# Swapping side chains on a minibinder for a methyltransferase-like protein

The surface this binder covers on its target, a methylated-DNA-protein-cysteine methyltransferase-like protein, centres on a loop bearing proline, leucine and tyrosine side chains. Helices flank the loop, offering small residues such as glycine and alanine along with several positively charged arginines.

Target sequence: MTMSTRRKNDKPVRPPFPGAIPTVPTSQAKRRILRDGARANELRDTAFRRIILSIPAGKVSTYGQVAAAAGYPLYHRAVARLLRTDPPDHLPWHRVLGAGGEIKLRGEPAIEQRARLKMEGVKFRGKLVNMELFEHALRAWESFD

Starting design, a helical minibinder of 63 residues: MSDYEEAERILKEIKEIDKTKGYEAAVEYAVKQIMEKGYLDKPTYDDALKYAKLVISTLRAQQ

This is the structural model for those sequences.
């Protein structure tokens, strides 16, 4: 129930050049993508999970950072949706929070997030994580030089 | 009405401004969109600026 598949998506296939992405599809390809929306969401969600797994213990990143690093800038709502619906035990969901260090969850999940972060040594200034010390800068989906 | 159609439109405009008017103009446009369209919850200017720069660097890396 947690992850739908075993570790087949541990690492993406590395392209030979940055930005080696498919060309913008034609209208026919666009209709196919829309019909396959659940599949496209799963590909996107897989990319989000991979980025979230890369956040070290004791560090945090924002929903926007995760979305952009996964190759989906401005898709932070899709990251939030994933984390509301995915089991927490296999994904360090607690290391993802709002801009400025804000815990966006409410109720018991918010309490759990704060507790997990404190156990990892993350410090708060009031309700906000001290982002100057604990923010992990995520790079685009692959950093190559 | 798709949540992502507006995002895709904004991303295309950012790319065009970056290409034709340069980075600083693209950042300015992106900051305005982030603040006006609610891409961050109640952002400070500095929050929006940081996210705008991340968006543009990601778009450039995808090219």
């Amino acid at each position: 129930m947690t992850m739908s598949t075993r570790r087949k998506n541990d690492k993406p296939v590395r392209p030979p050049f940055p930005g080696a992405i498919p060309t913008v599809p034609t209208s026919q390809a666009k209709r196919r993508i829309l019909r396959d929306g659940a599949r496209a969401n799963e590909l996107r969600d897989t990319a989000f999970r991979r980025i979230i797994l890369s956040i070290p213990a004791g560090k945090v990143s924002t929903y926007g950072q995760v979305a952009a690093a996964a190759g989906y800038p401005l898709y932070h709502r899709a990251v939030a949706r994933l984390l509301r619906t995915d089991p927490p035990d296999h994904l360090p969901w607690h290391r993802v929070l709002g801009a400025g260090g804000e815990i966006k969850l409410r109720g018991e999940p918010a309490i759990e997030q704060r507790a997990r972060l404190k156990m990892e040594g993350v410090k708060f200034r009031g309700k906000l994580v001290n982002m100057e010390l604990f923010e992990h800068a995520l790079r685009a989906w692959e950093s190559f030089d | 009405m798709s949540d992502y159609e507006e995002a895709e439109r904004i991303l295309k405009e950012i790319k065009e401004i970056d290409k034709t008017k340069g980075y600083e103009a693209a950042v300015e446009y992106a900051v305005k969109q982030i603040m006006e369209k609610g891409y961050l919850d109640k952002p400070t200017y500095d929050d929006a600026l940081k996210y705008a720069k991340l968006v543009i660097s990601t778009l450039r890396a995808q090219q």

At the start, the binder's first and third helices lie against the target's P73–Y75 stretch. The first helix also reaches target R44 and R77, the third covers target G64, Q65 and A68, and a binder loop meets target H76, A99 and K104.

Nothing here is measured: the structures and all effects on binding are computed predictions. Each step makes one swap in the parent, meaning the best design so far, and is judged against it.

## Q63R

What happens when the binder's terminal glutamine becomes arginine?

Predicted binding stays about level. Neither side chain keeps a steady contact with the target, so the added charge appears to have no partner. The starting design remains the parent.

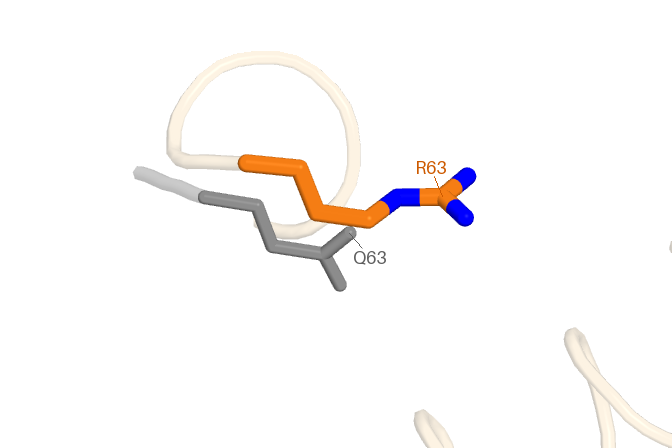
Binder swap Q63R has no target residue near enough to draw; close-ups show the old side chain in gray, the new one in orange and target residues in blue. Throughout, dashed lines are the polar contacts of just the one model drawn; a bond that most other predictions lack is treated as absent in the text.

## I34L

Does it matter whether binder position 34, in the second helix, holds isoleucine or leucine?

It does: I34L brings a large predicted gain and is carried forward. I34 has no lasting contact with the target, while L34 just grazes target L74 and the binder shifts its pose. So light a touch hardly explains the gain. Moving the side chain's branch point may alter how the binder's helices settle together and meet the target.

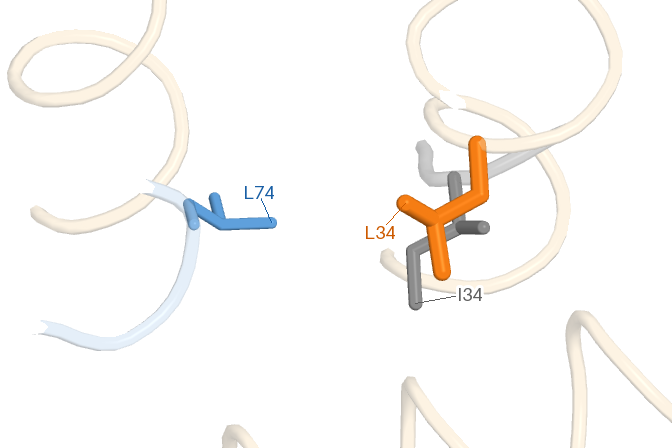
Binder swap I34L is shown with target L74.

## Q62E

How does the design fare with glutamate for Q62, near the end of the binder's third helix?

It suffers a large predicted loss, and Q62 stays. The glutamine hydrogen bonds to the backbone of target G71. With glutamate that bond is gone, the pose shifts, and the side chain only brushes target R44 and Y75. A likely reason is that glutamine's amide can donate a hydrogen bond to a backbone carbonyl, which a charged carboxylate cannot.

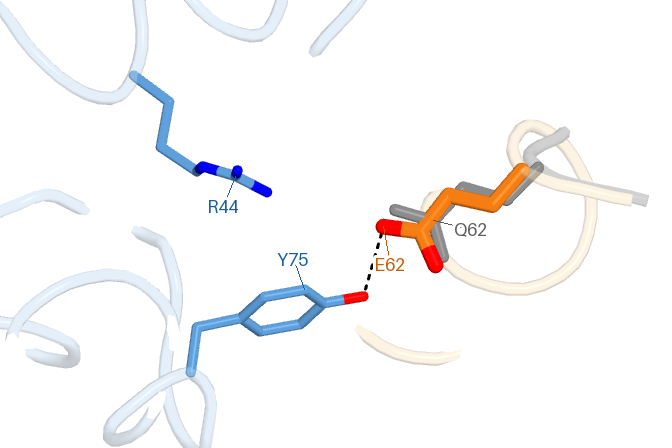
Q62E is shown with target R44 and Y75, with the old binder laid onto the new pose.

## Y39Q

What follows when Y39 in the binder's loop becomes glutamine?

A predicted gain follows, and Y39Q joins I34L in the parent. The tyrosine rests against target L74 and H76 and has a backbone hydrogen bond to H76. Glutamine keeps the bond and gives up the packing. The ring is evidently dispensable, though the contacts do not show why replacing it helps.

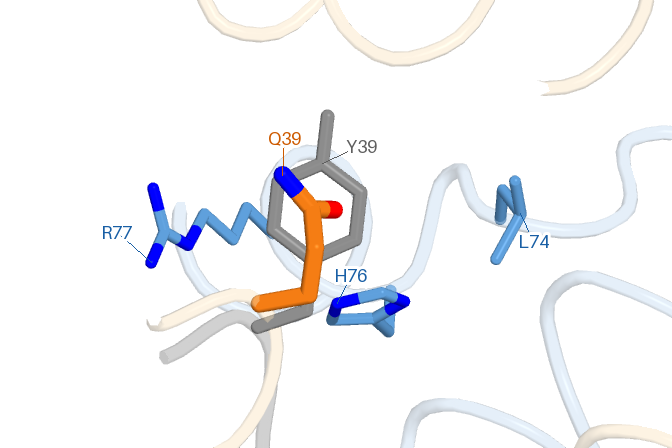
Y39Q appears beside target L74, H76 and R77.

## D3Y

What is the effect of tyrosine in place of D3, at the start of the binder's first helix?

The prediction hardly moves, so the parent keeps D3. Aspartate lies against target R77 and forms salt bridges with R77 and R81. Tyrosine still leans on R77 but hydrogen bonds to the backbone of target L74, H76 and R77. The new bonds seem to roughly repay the lost charge pairing.

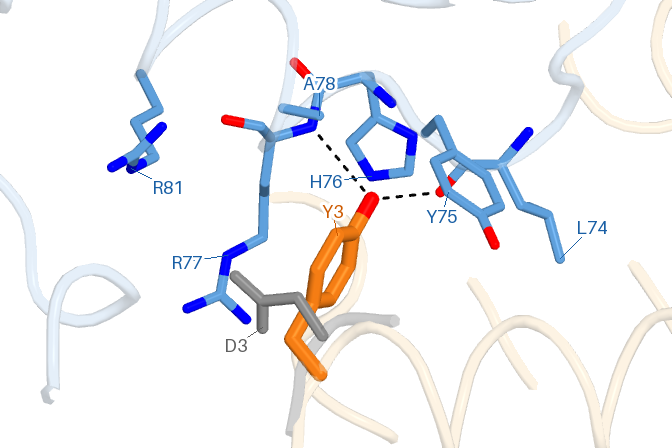
D3Y is drawn with target L74 through A78 and R81.

## K42Y

Does changing the binder's loop residue K42 to tyrosine alter the outlook?

There is no appreciable predicted change, and the swap is left behind. Lysine has no steady partner on the target, whereas tyrosine settles against target H76 and A99. Meanwhile, the backbone hydrogen bonds from binder G38 to target R77 and from binder Q39 to target H76 disappear, which may cancel the benefit.

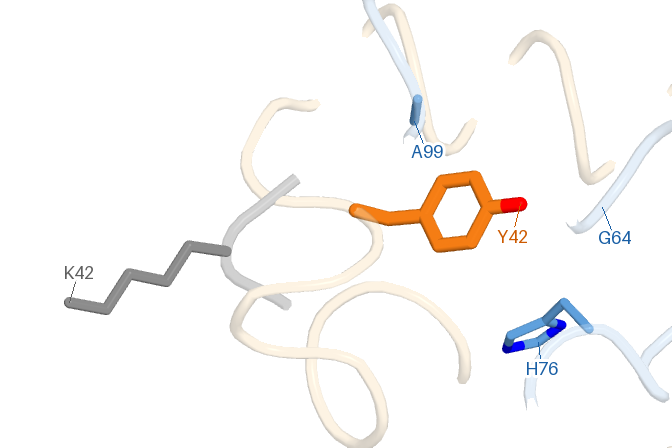
K42Y is shown with target G64, H76 and A99, with the old binder overlaid on the new pose.

## L40Q

What does polar glutamine do in place of L40 in the same binder loop?

It leaves predicted binding much as it is, and L40 is retained. In this parent, leucine only skims target H76, and glutamine touches target R77 just as lightly. Binder Q39 loses its backbone hydrogen bond to target H76 without an evident penalty. Neither side chain at position 40 seems to contribute much.

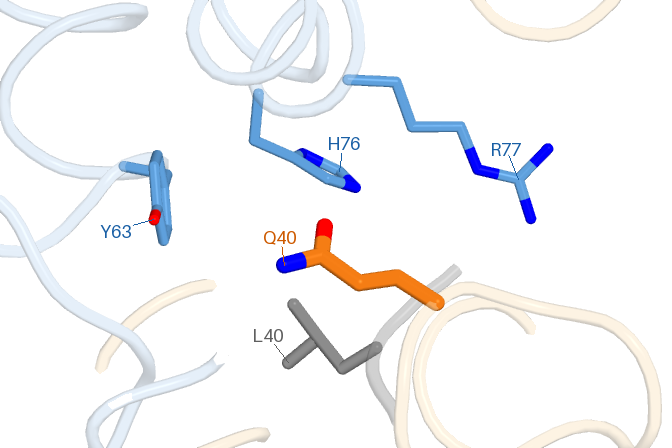
L40Q appears with target Y63, H76 and R77.

## Y51M

How does methionine compare with Y51 in the binder's third helix?

Y51M causes a large predicted loss and is dropped. Tyrosine fits against target G64, L74 and H76, and hydrogen bonds to both H76 and the L74 backbone. Methionine retains only the G64 contact, and binder D3 also stops resting on target R77. A flexible, nonpolar chain apparently cannot replace a rigid ring tipped with a hydroxyl.

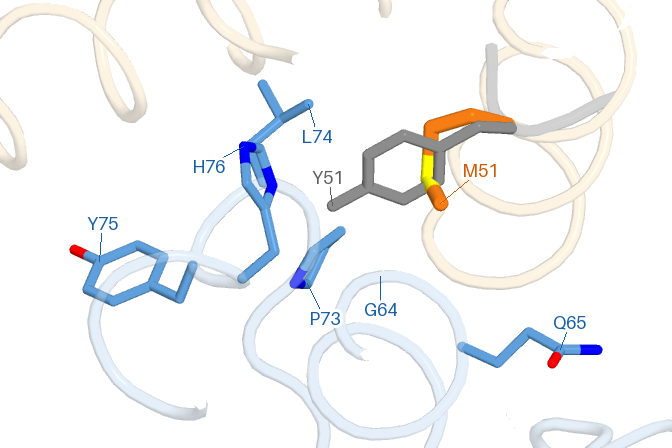
Y51M is shown among target G64, Q65 and P73 through H76.

## Y4D

What comes of turning Y4, in the binder's first helix, into aspartate?

The result is a predicted gain, so the parent now carries Y4D/I34L/Y39Q. Tyrosine lies against target Y75. Aspartate preserves that contact and adds salt bridges to target R44 and R81, although binder V55 loses touch with target L74. A negative charge probably suits this arginine-rich patch better than a neutral ring does.

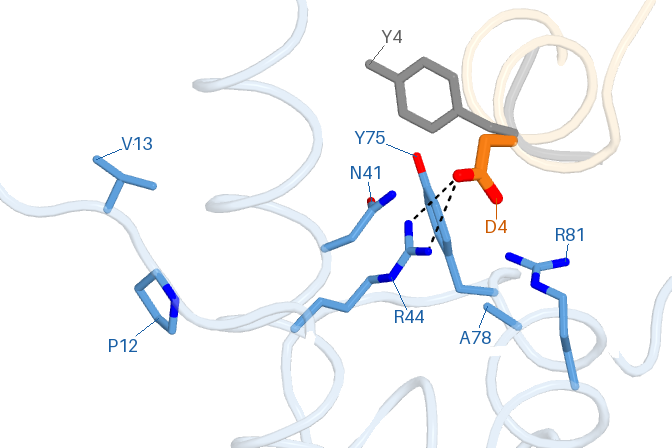
Y4D is drawn with target residues including R44, Y75 and R81.

## Y51R

What happens with arginine at binder position 51?

The predicted loss is large, and the parent is unchanged. The variant cannot be placed on the target with confidence, so no contacts can be assigned to the arginine. Plausibly, a long, charged chain fails to reproduce tyrosine's fit and hydrogen bonding at target L74 and H76.

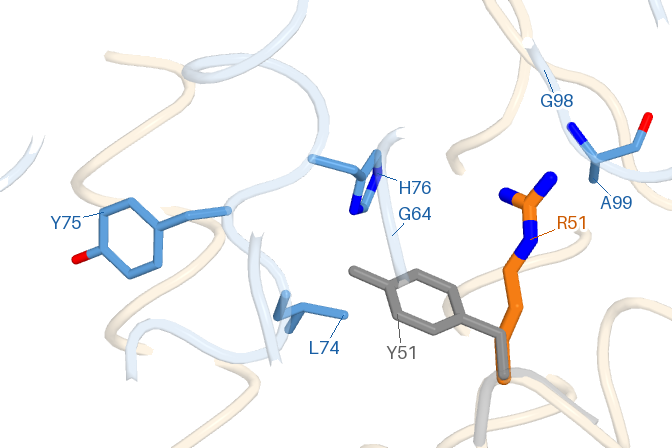
The Y51R variant is laid onto the earlier design's pose, beside target G64, L74, Y75, H76, G98 and A99.

## Y51F

What changes if binder Y51 keeps its ring but has no hydroxyl?

Y51F gives a predicted loss, smaller than with methionine or arginine, and is not kept. Phenylalanine still meets target G64 and H76, but the hydrogen bonds and the contact with target L74 are gone. Because only the hydroxyl is removed, this step suggests that the group matters in its own right.

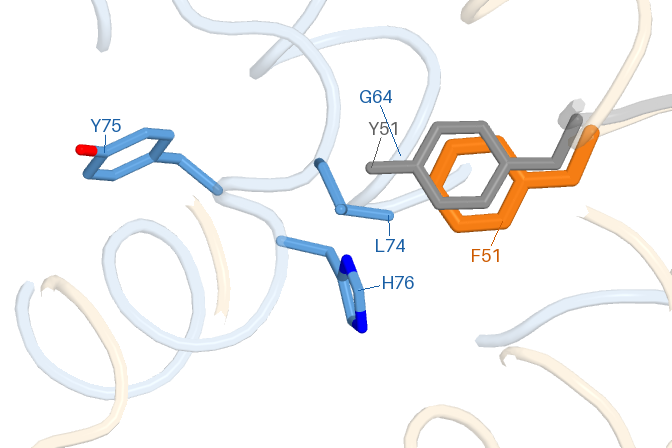
Y51F appears with target G64, L74, Y75 and H76.

## T58K

How does the binder respond to lysine in place of T58 in its third helix?

It shows a predicted loss, so threonine stays. T58 nestles against target A68 and P73. Lysine instead hydrogen bonds to the backbone of target G71, with the binder in a different pose. A compact side chain seems better matched to this small, nonpolar surface than a long, charged one.

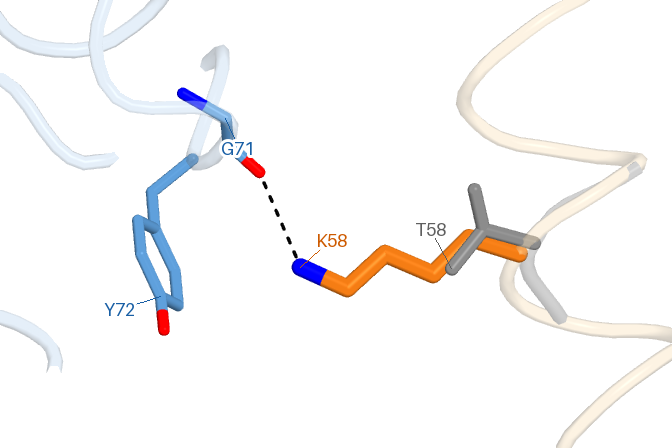
T58K is shown with target G71 and Y72, with the old binder superimposed on the new pose.

## Q62G

What if binder Q62 becomes glycine, which has no side chain?

This is a predicted loss, and the parent keeps Q62. The hydrogen bond to the target's G71 backbone vanishes, and new contacts from binder A7 and V55 to target L74 do not compensate. Glycine may also loosen the helix end, but the missing bond is the feature it shares with Q62E.

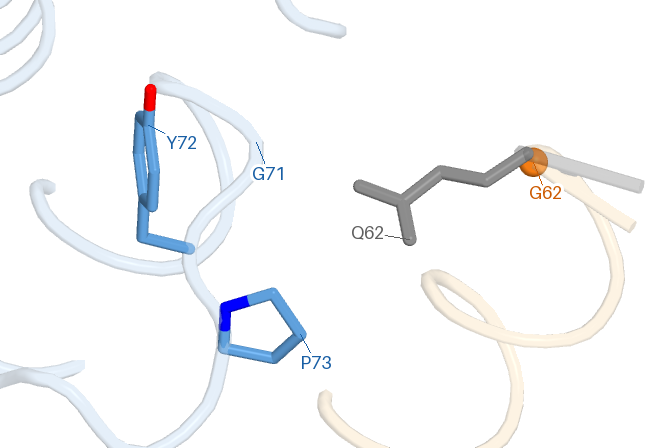
Q62G is drawn beside target G71, Y72 and P73.

## L54Y

What does tyrosine do in place of L54 in the binder's third helix?

It produces a large predicted loss and is set aside. Leucine sits against target Q65 and A68. Tyrosine contacts target A68, A140 and W141 and hydrogen bonds to the A68 backbone, while the pose shifts. Binder A7, K50 and Y51 gain contacts with target L74, W141 and A68, respectively.

However, binder E8 loses its hydrogen bond and packing with target Y75, and binder L11 leaves target P73. The bulkier ring may draw the binder away from its seat on the central loop.

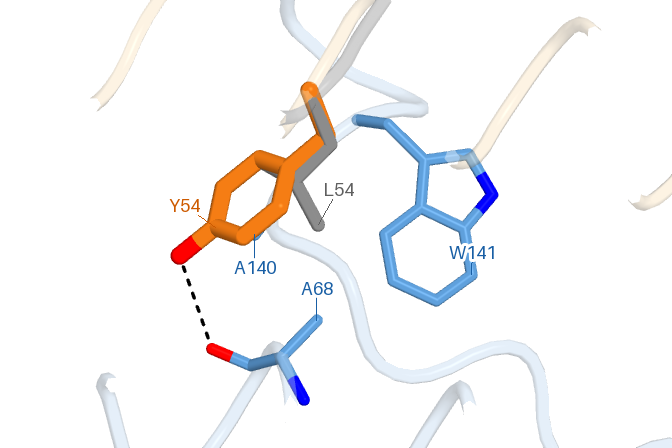
L54Y is shown with target A68, A140 and W141, with the old binder laid onto the new pose.

## Y51E

How does glutamate fare at binder position 51?

A predicted loss results, and Y51 remains. Glutamate touches target G64 but lacks tyrosine's packing and hydrogen bonds at target L74 and H76, the probable cost. Elsewhere, binder A7 gains target L74 and binder T58 loses target A68. The contacts do not explain why this loss is milder than methionine's.

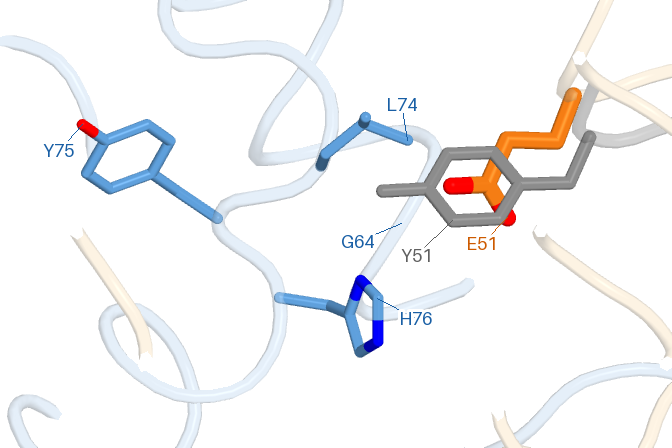
Y51E appears among target G64, L74, Y75 and H76.

## D4E

Does lengthening binder D4 to glutamate make a difference?

The two are about even in predicted binding, so D4 stays. Glutamate makes the same salt bridges to target R44 and R81 and the same contact with target Y75. Binder A7 and V55 also reach target L74, to no clear benefit. Charge seems to count for more than length here.

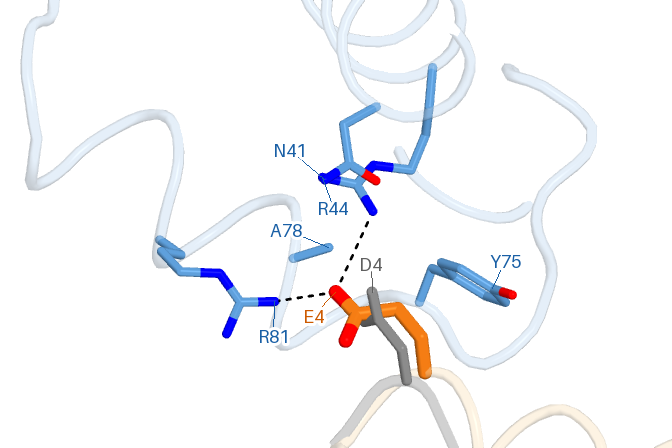
D4E is drawn with target N41, R44, Y75, A78 and R81.

## Y51A

What is the outcome when binder Y51 becomes alanine?

Y51A is a large predicted loss and is discarded. Alanine holds no steady contact with the target, its methyl group presumably too short to reach target G64, L74 or H76. This agrees with the other swaps here, none of which recreates tyrosine's combination of packing and hydrogen bonding.

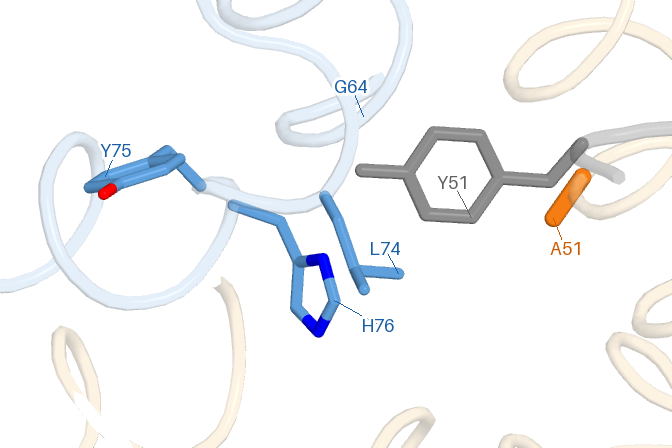
Y51A is shown with target G64, L74, Y75 and H76.

## L11M

How does methionine compare with L11 in the binder's first helix?

The prediction is essentially a tie, and leucine is retained. L11 covers target P73 and L74, whereas methionine covers L74 and Y75. Binder A7 and V55 pick up contact with target L74, while binder Y51 no longer rests against it. Either hydrophobic side chain appears able to serve on this part of the loop.

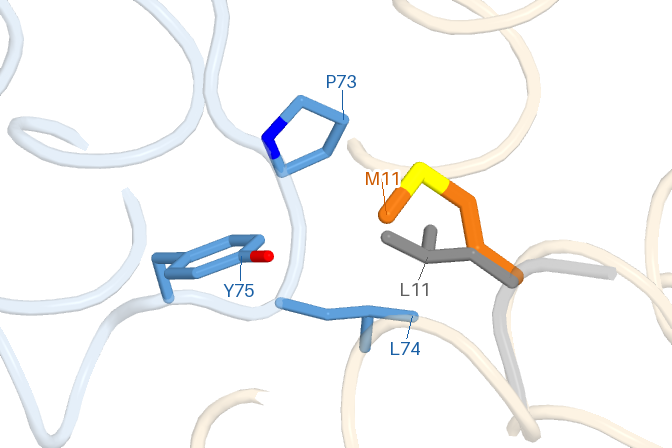
L11M appears beside target P73, L74 and Y75.

## A7F

What happens when A7, in the binder's first helix, becomes phenylalanine?

A large predicted loss follows, so alanine stays. A7 sits against target Y75. Phenylalanine reaches both L74 and Y75 of the target, and binder V55 gains L74 too. Yet binder D3 loses its packing against target R77, and binder D4 and E8 lose theirs against target Y75. The ring may act as a wedge, holding its neighbours away from the surface.

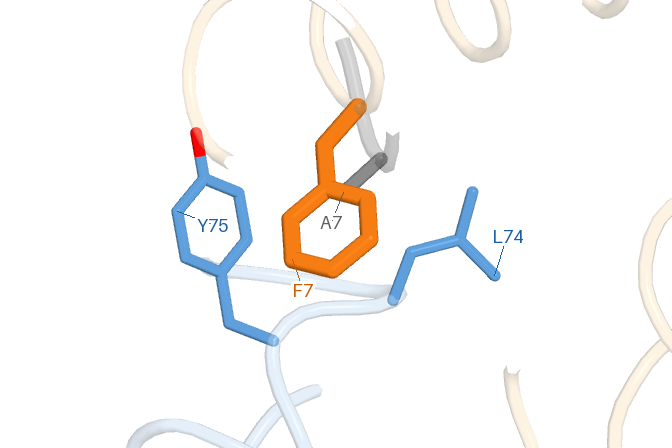
A7F is drawn with target L74 and Y75.

## The design with Y4D/I34L/Y39Q

The best design overall carries Y4D/I34L/Y39Q. It shows a large predicted gain over the start, and its interface is modelled with confidence.

Final sequence: MSDDEEAERILKEIKEIDKTKGYEAAVEYAVKQLMEKGQLDKPTYDDALKYAKLVISTLRAQQ

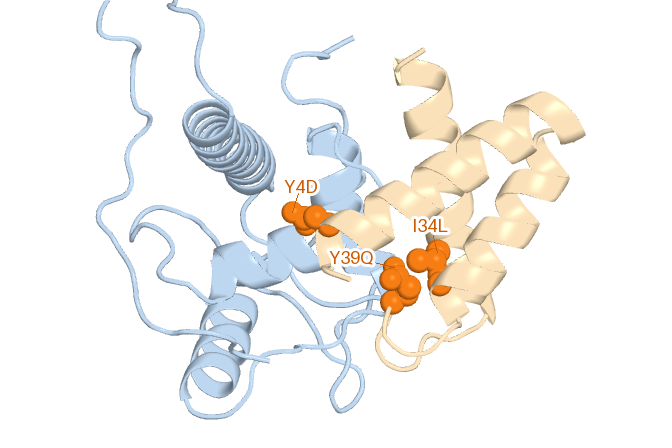
The whole final complex shows the target in pale blue and the binder in pale orange, with the side chains changed by Y4D/I34L/Y39Q as orange spheres.

## What this target wants from a binder

The predictions favor a close fit around the target's P73–H76 stretch, anchored by tyrosine at binder position 51. Its ring and hydroxyl both appear to contribute, and every replacement tried is a predicted loss. Along the same helix, they favor leucine at 54 against target Q65 and A68, compact threonine at 58 against target A68 and P73, and glutamine at 62 to bond with the target's G71 backbone.

On the binder's first helix, the predictions favor an acid at position 4, either aspartate or glutamate, facing target R44 and R81. Small alanine suits position 7, next to binder E8 and its hydrogen bond to target Y75. Position 11 accepts leucine or methionine, and position 3 aspartate or tyrosine. Leucine at binder position 34 and glutamine at 39 are also preferred, for reasons the contacts leave open, while the swaps tried at 40, 42 and 63 make little difference.

The predictions argue against replacing binder Y51, putting glutamate or glycine at 62, placing lysine at 58, or adding a bulky ring at 7 or 54. Those rings make new contacts of their own, but each comes with a large predicted loss as other binder residues lose their hold around the target's central loop.